# Fitting a nanobody to a DUF1905 domain

This site on a bacterial DUF1905 domain-containing protein mixes two kinds of chemistry. Greasy side chains lie among charged ones, spread over loops and short strands, so a binder has to cover the former without leaving the latter short of water or a partner.

The target sequence: MNNKTYEFIAEIKKVPDIDGAYIEFPYDIKQEFGKGRVKVSATFNGESYNGSLVNMGLKNEDGSICYIIGIRKDIRQKINKQVGEKIKVTIKERE

The starting nanobody: DVQLQASGGGSVQAGGSLRLSCVASQNVDSMWYVGWYRQVPGSQRERVALIFSDEITYAGSVEGRFTISRDNAKNSIYLQMNNLKPEDSAVYYCRAYKGKSYWGQGTQVTVSS

Predicted starting complex, target first:
Amino acid sequence: MNNKTYEFIAEIKKVPDIDGAYIEFPYDIKQEFGKGRVKVSATFNGESYNGSLVNMGLKNEDGSICYIIGIRKDIRQKINKQVGEKIKVTIKERE
Amino acid sequence: DVQLQASGGGSVQAGGSLRLSCVASQNVDSMWYVGWYRQVPGSQRERVALIFSDEITYAGSVEGRFTISRDNAKNSIYLQMNNLKPEDSAVYYCRAYKGKSYWGQGTQVTVSS
Repeated sequence: MNNKTYEFIAEIKKVPDIDGAYIEFPYDIKQEFGKGRVKVSATFNGESYNGSLVNMGLKNEDGSICYIIGIRKDIRQKINKQVGEKIKVTIKERE
Repeated sequence: DVQLQASGGGSVQAGGSLRLSCVASQNVDSMWYVGWYRQVPGSQRERVALIFSDEITYAGSVEGRFTISRDNAKNSIYLQMNNLKPEDSAVYYCRAYKGKSYWGQGTQVTVSS
């Protein structure tokens, strides 16, 4: 299990066709964790959220896999942020 | 393209249970989201249950009675429907989204009072 904490700024992006949103993870999770799907403890502007980093078929500009984590509507409401706005994200692997 | 094959529909008495299955031709864990929808004649197709990442949502009319799940090893999506009511009678469609929508052919659920 990787014990590293990742901290970065990210834009909240909209999932097509549904009232869903996600954050891009700016690191390669295969390099960082040795897996293609990772359970994580996250914070979004300090608000805690347990989720997963996943490959949903997005690519970075260099063609590498762009991994994502979903951000629930109730979390977006608690931090008073919406799609298009930037937030501070922390990510740590969980069991 | 993704092909979805829905099954498990049928006729049951009110209060009964059914389990719907939807088998995909590709890995369901690579879809942005998957879900179940239903439609009665003359109405628009309505969302019943949805999985996006680790987030599951239900229509209010089915919450507590229906459970959506996914088995990535079998490329399958399920809908467990308990305590069925006549109002649940509809054609049920599975959906997967990856760049565009892919729909199953539908499976009829009929609940008698």

Numbering runs sequentially along each chain, with no antibody scheme. All structures and binding effects here are model predictions, and experiments might show something different. Each design is built on the best one so far, called the working design.

## The surface around target M56

We begin with W to M at position 32, in the binder's CDR1. The tryptophan lies against target V15, P16, Y22, M56 and L58, and hydrogen bonds to the M56 backbone. With this change, the working design is predicted to be about matched as a binder, so W stays. Methionine keeps target V15, M56 and L58, which suggests the hydrogen bond is dispensable.

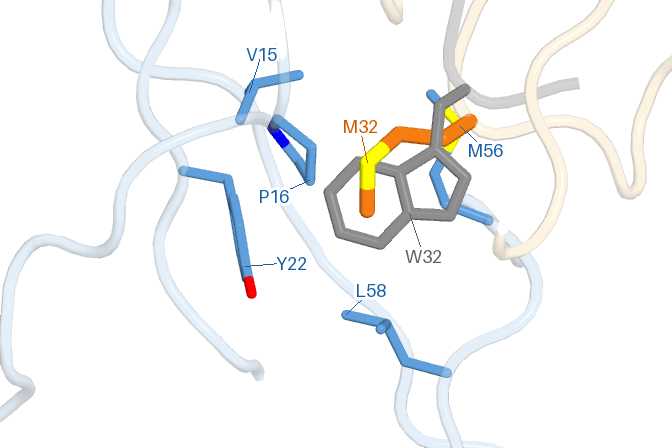
W to M at position 32 beside target V15, M56 and L58, with the old side chain gray, the new one orange and target residues blue. Each close-up shows one of several predicted models, with close polar atoms joined by dashes; the description keeps to bonds found in a majority of the models.

In CDR2, take S to M at position 53, where serine only grazes target S52 and G70. Grafting this on greatly improves the predicted grip, and it becomes the working design. Methionine reaches target V54, M56 and I68, probably burying greasy surface that serine cannot. Binder D54 also trades its hydrogen bonds with target S52 for one with Y49.

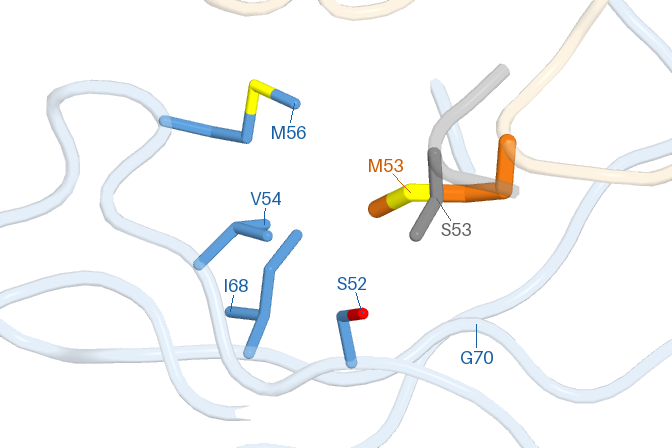
S to M at position 53, with target V54, M56 and I68.

## CDR2 and its neighbors, from target I18 to R72

Binder F52 spans target V15, I18, G20 and A21. If we introduce F to V at position 52, we see looser predicted binding. Valine reaches only target I18, and binder D54 and E55 lose their hydrogen bonds to target Y49 and the K73 backbone. The ring seems both to fill space and to position its neighbors.

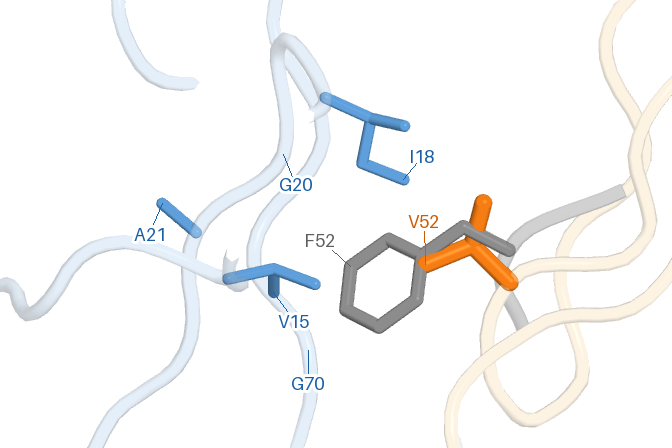
F to V at position 52, with target V15, I18, G20 and A21.

Next is D to Y at position 54. The aspartate hydrogen bonds to target Y49 and forms a salt bridge with R72. The computed result is a large loss relative to the working design. Tyrosine finds a hydrogen bond to target R37 instead, apparently a poor substitute for a compact, charged anchor.

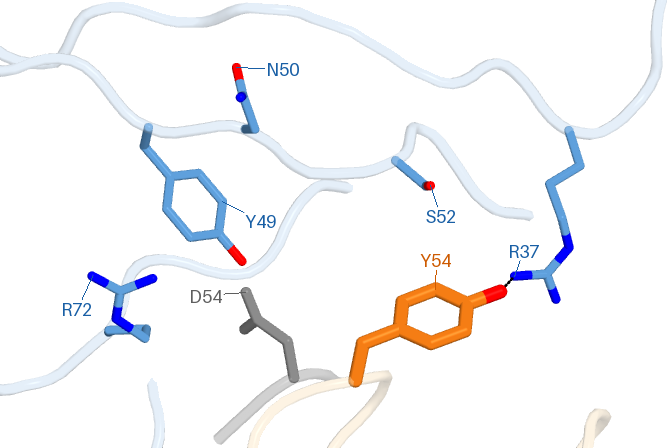
D to Y at position 54, with target R37, Y49 and R72.

Now pair L to F at position 50 with F to I at position 52. Both original residues touch target I18, and F52 also covers V15, G20 and A21. The working design is predicted to remain by far the better binder. The new residues reach only target I18, and binder D54 shifts from target Y49 toward R37 and S52. This echoes the valine result, though position 50 may share the blame.

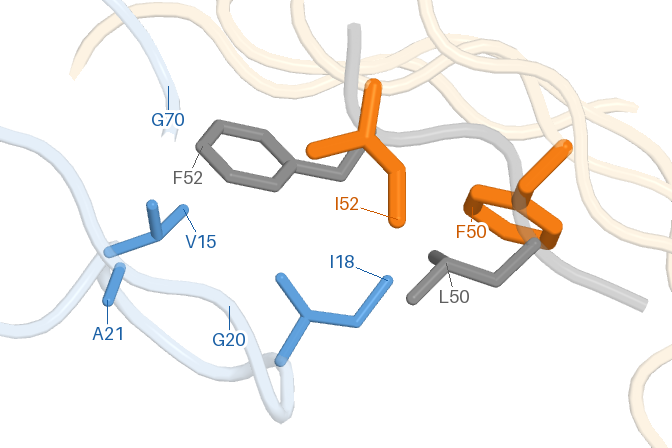
L to F at position 50 and F to I at position 52, with target V15, I18 and A21.

Another design combines Y to H at position 33 with D to T at position 54. Binder Y33 touches target V15 and I18 and hydrogen bonds to the P16 backbone, while D54 holds Y49 and R72. The pair loosens the modelled grip sharply. Both hydrogen bonds survive, but histidine misses target V15 and threonine cannot form the salt bridge. Either loss could matter.

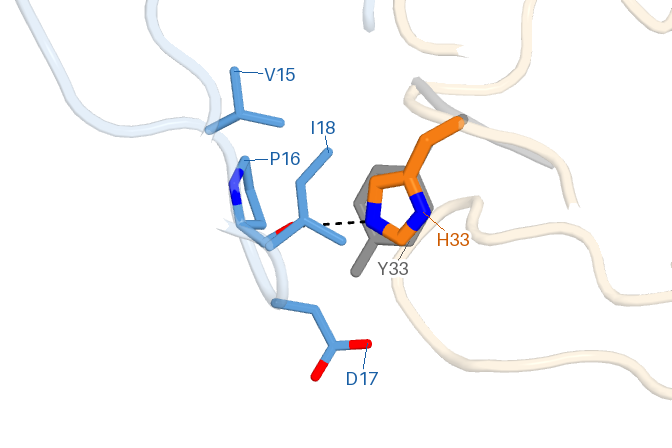
Y to H at position 33, with target V15, P16 and I18.

## Around the target loop from V15 to I18

Consider M to Y at position 31 together with W to Y at position 32. Binder M31 brushes target M56, while W32 covers the patch from V15 to L58 and now I68 too. Predicted binding becomes much looser. The complex has no dependable arrangement, so contacts cannot explain why.

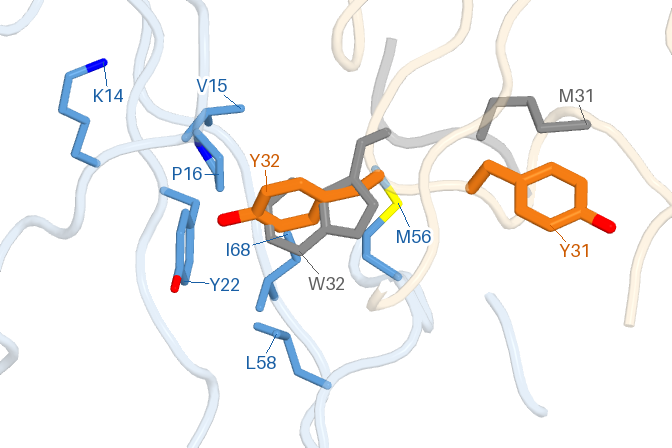
M to Y at position 31 and W to Y at position 32, with target V15, Y22 and M56.

W to Y at position 32 alone replaces the same broad contact and the hydrogen bond to target M56. The predicted result is a large loss, again with no reliable placement. Since methionine was tolerated earlier, a rigid ring tipped with a hydroxyl may simply fit this greasy patch badly.

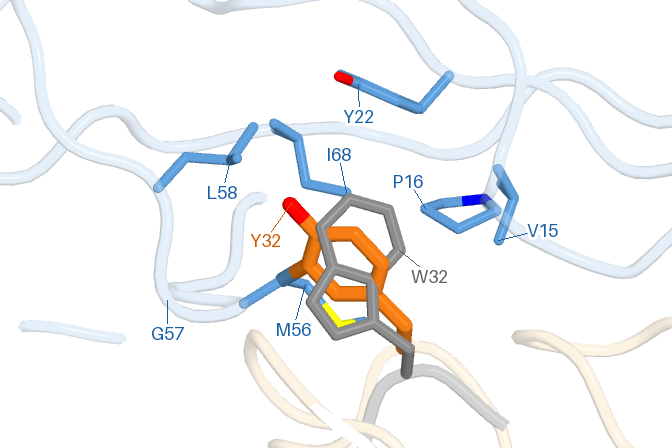
W to Y at position 32, with target P16, Y22, M56 and L58.

Y to R at position 33 replaces the ring that meets target V15, I18 and the P16 backbone. The working design is expected to stay far ahead. The variant's position is uncertain, but a charge plausibly sits poorly against these nonpolar side chains.

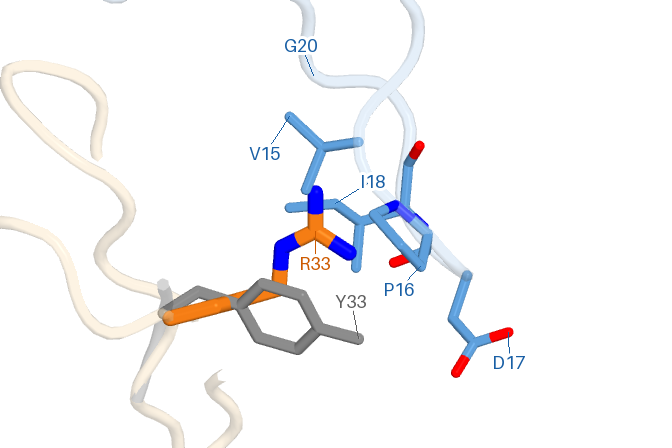
Y to R at position 33, laid onto the earlier design's pose, with target V15, P16 and I18.

Next come L to E at position 50 and R to Y at position 95, in CDR3. Leucine touches target I18, and arginine forms a salt bridge with D17. Together the changes greatly weaken the predicted grip, leaving no trustworthy pose. Adding an acid and removing a base near target D17 could both hurt, and we cannot separate them.

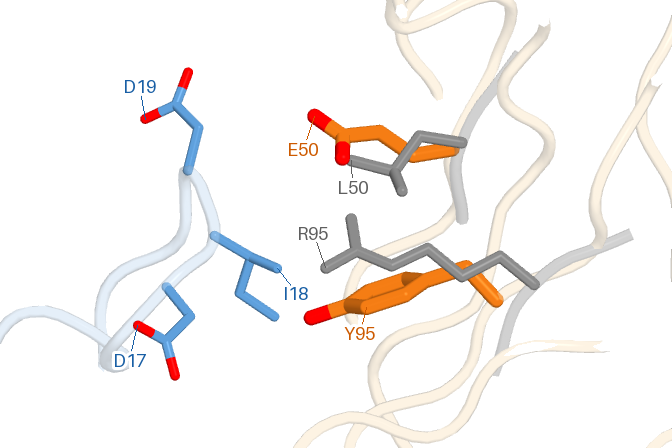
L to E at position 50 and R to Y at position 95, with target D17, I18 and D19.

Now combine S to T at position 30 with W to M at position 32. Serine skims target M56, and tryptophan covers the broad patch beside it. We see tighter predicted binding, and both changes enter the working design. Threonine lightly meets target N55 and M56, while methionine holds V15, M56 and L58. These contacts do not explain the gain, and methionine's earlier tie came before M53 was present, so neither change can claim it.

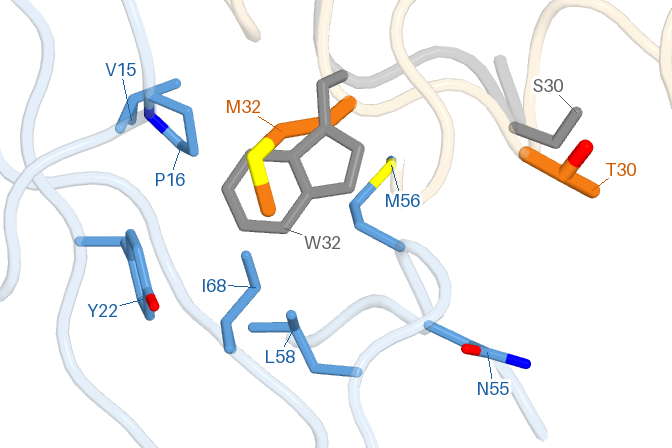
S to T at position 30 and W to M at position 32, with target V15, N55, M56 and L58.

## Between the rim and the center

K to R at position 100 changes a CDR3 residue with no lasting target contact. The computed result is rough parity, so K stays. Arginine keeps the charge and likewise finds no partner.

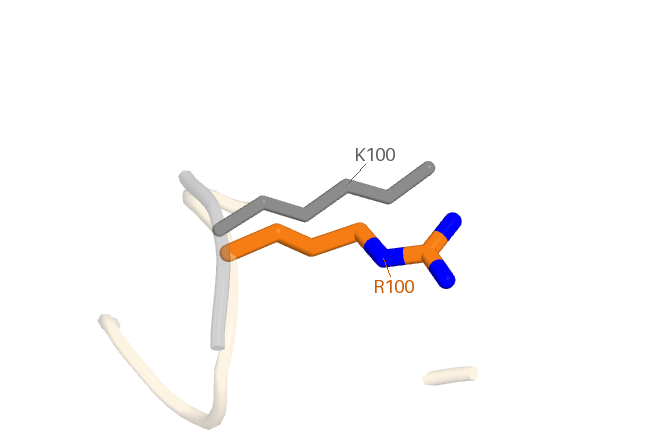
K to R at position 100, with no target residue close enough to draw.

V to M at position 34 alters a CDR1 residue that also makes no regular contact. The working design is predicted to be about matched, and V stays. Methionine does not engage the target either, and a hydrogen bond from binder R47 to the target D17 backbone disappears at no evident cost.

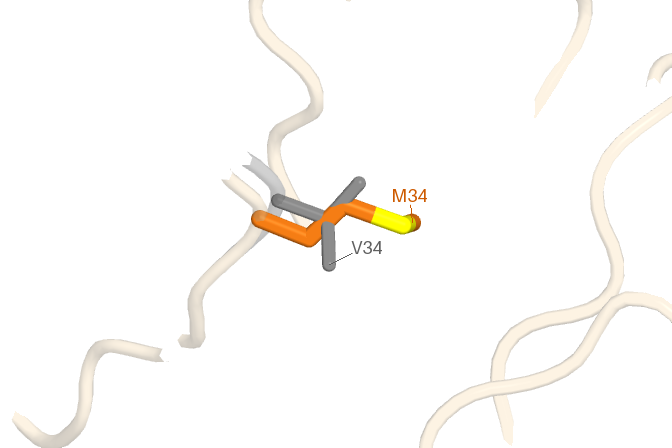
V to M at position 34, with no target residue close enough to draw.

Y to R at position 33 now comes with L to H at position 50. Both original residues rest against target I18. The pair loosens the predicted grip greatly, and the binder finds no convincing position. Arginine had that effect alone, so we learn little about histidine.

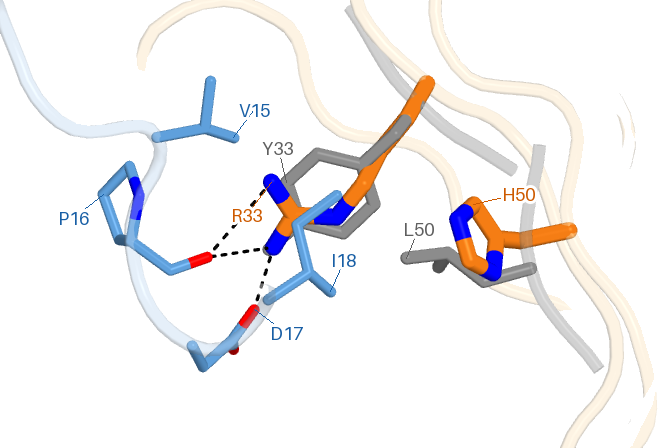
Y to R at position 33 and L to H at position 50, with target V15, P16 and I18.

Binder D29 forms a salt bridge with target R37. If we introduce D to Q at position 29, predicted binding holds about steady, and D stays. Glutamine only brushes target R37 and M56. The bridge may be worth little because water competes for both charges.

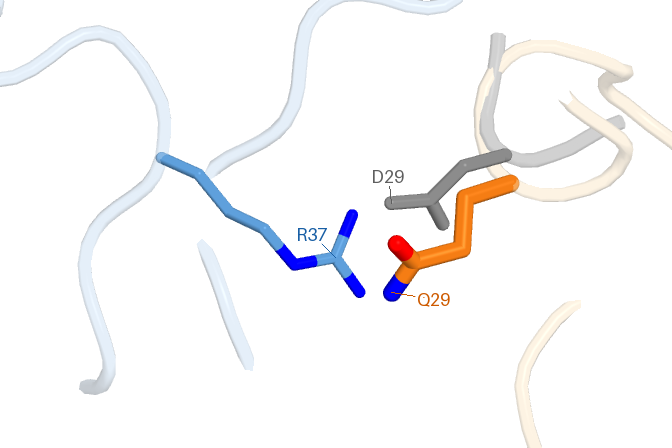
D to Q at position 29, with target R37.

Y to K at position 97 replaces a CDR3 ring lying against target P16. The modelled result is a loss. Lysine gains a salt bridge with target D17, but that apparently fails to repay the missing ring contact, perhaps because binder R95 already serves this acid.

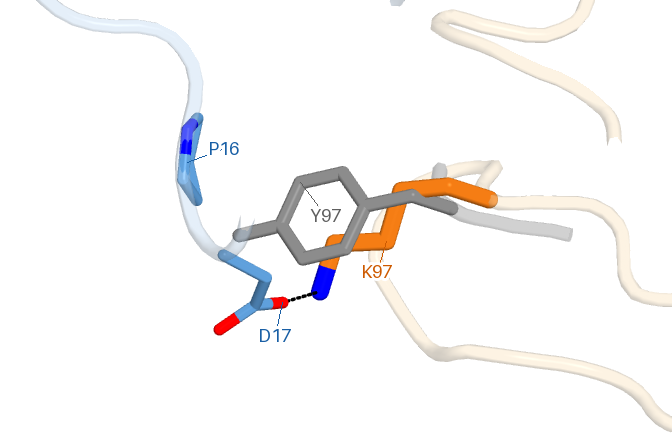
Y to K at position 97, with target P16 and D17.

Take M to S at position 53 along with K to R at position 100. Methionine contacts target V54, M56, I68 and G70, while lysine has no steady partner. The working design is predicted to be much the better binder. Serine makes only glancing contacts, and binder D54 swings back from target Y49 to S52. Since the arginine was neutral alone, losing methionine is the likely cause.

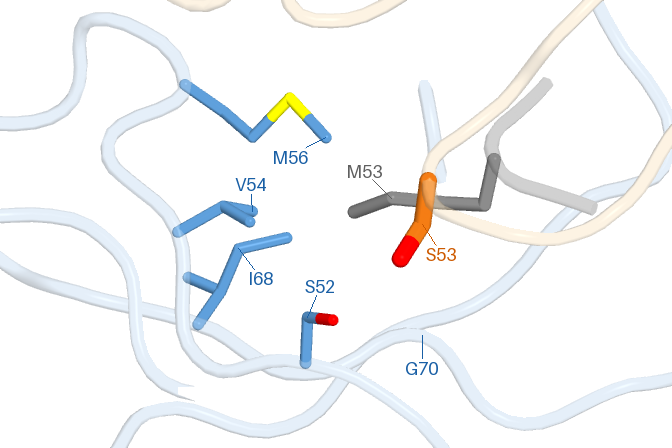
M to S at position 53, with target V54, M56, I68 and G70.

M to I at position 31 is paired with L to V at position 50. Methionine grazes target M56, and leucine touches I18. The pair improves the predicted grip, and both changes are kept. Each new residue keeps its predecessor's partner, while binder M32 gains target Y22. The branched side chains may let the loops settle better, though neither was tested alone.

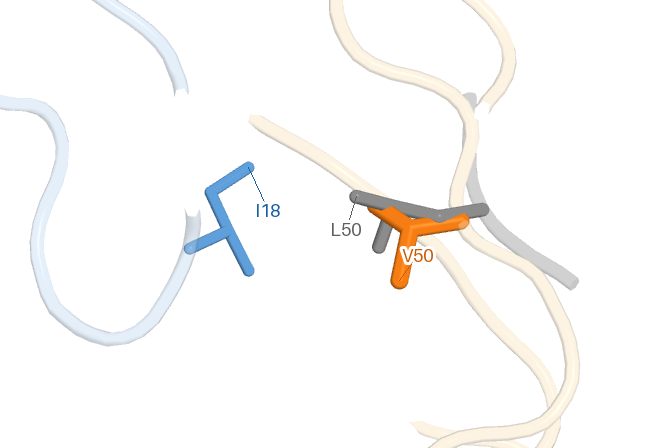
L to V at position 50, with target I18.

## The whole interface

That design is the best overall, with a confidently modelled interface and far better predicted binding than the start. It carries T30, I31, M32, V50 and M53.

Its sequence: DVQLQASGGGSVQAGGSLRLSCVASQNVDTIMYVGWYRQVPGSQRERVAVIFMDEITYAGSVEGRFTISRDNAKNSIYLQMNNLKPEDSAVYYCRAYKGKSYWGQGTQVTVSS

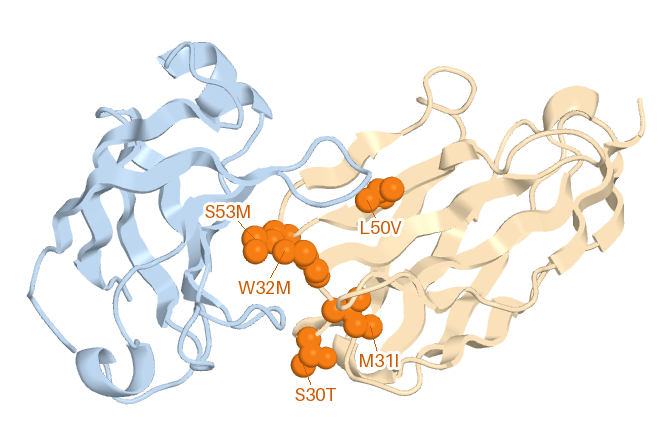
The final complex, with the target pale blue, the binder pale orange and side chains that differ from the start as orange spheres.

The predictions favor nonpolar cover for the target's greasy surfaces. The clearest gain comes from a long hydrophobic side chain at binder position 53, reaching target I68. Around target V15, P16 and I18, they favor aromatic rings at binder positions 33, 52 and 97, with a modest aliphatic residue at 50. Position 32 accepts methionine or tryptophan against target M56.

For the polar parts, they favor keeping binder D54 at target Y49 and R72, and probably R95 at D17, though R95 was never changed alone. Binder positions 29, 34 and 100 seem tolerant of the changes tried.

They argue against tyrosine at 32 or 54, a positive charge in place of the ring at 33 or 97, smaller aliphatic residues at 52, and serine at 53.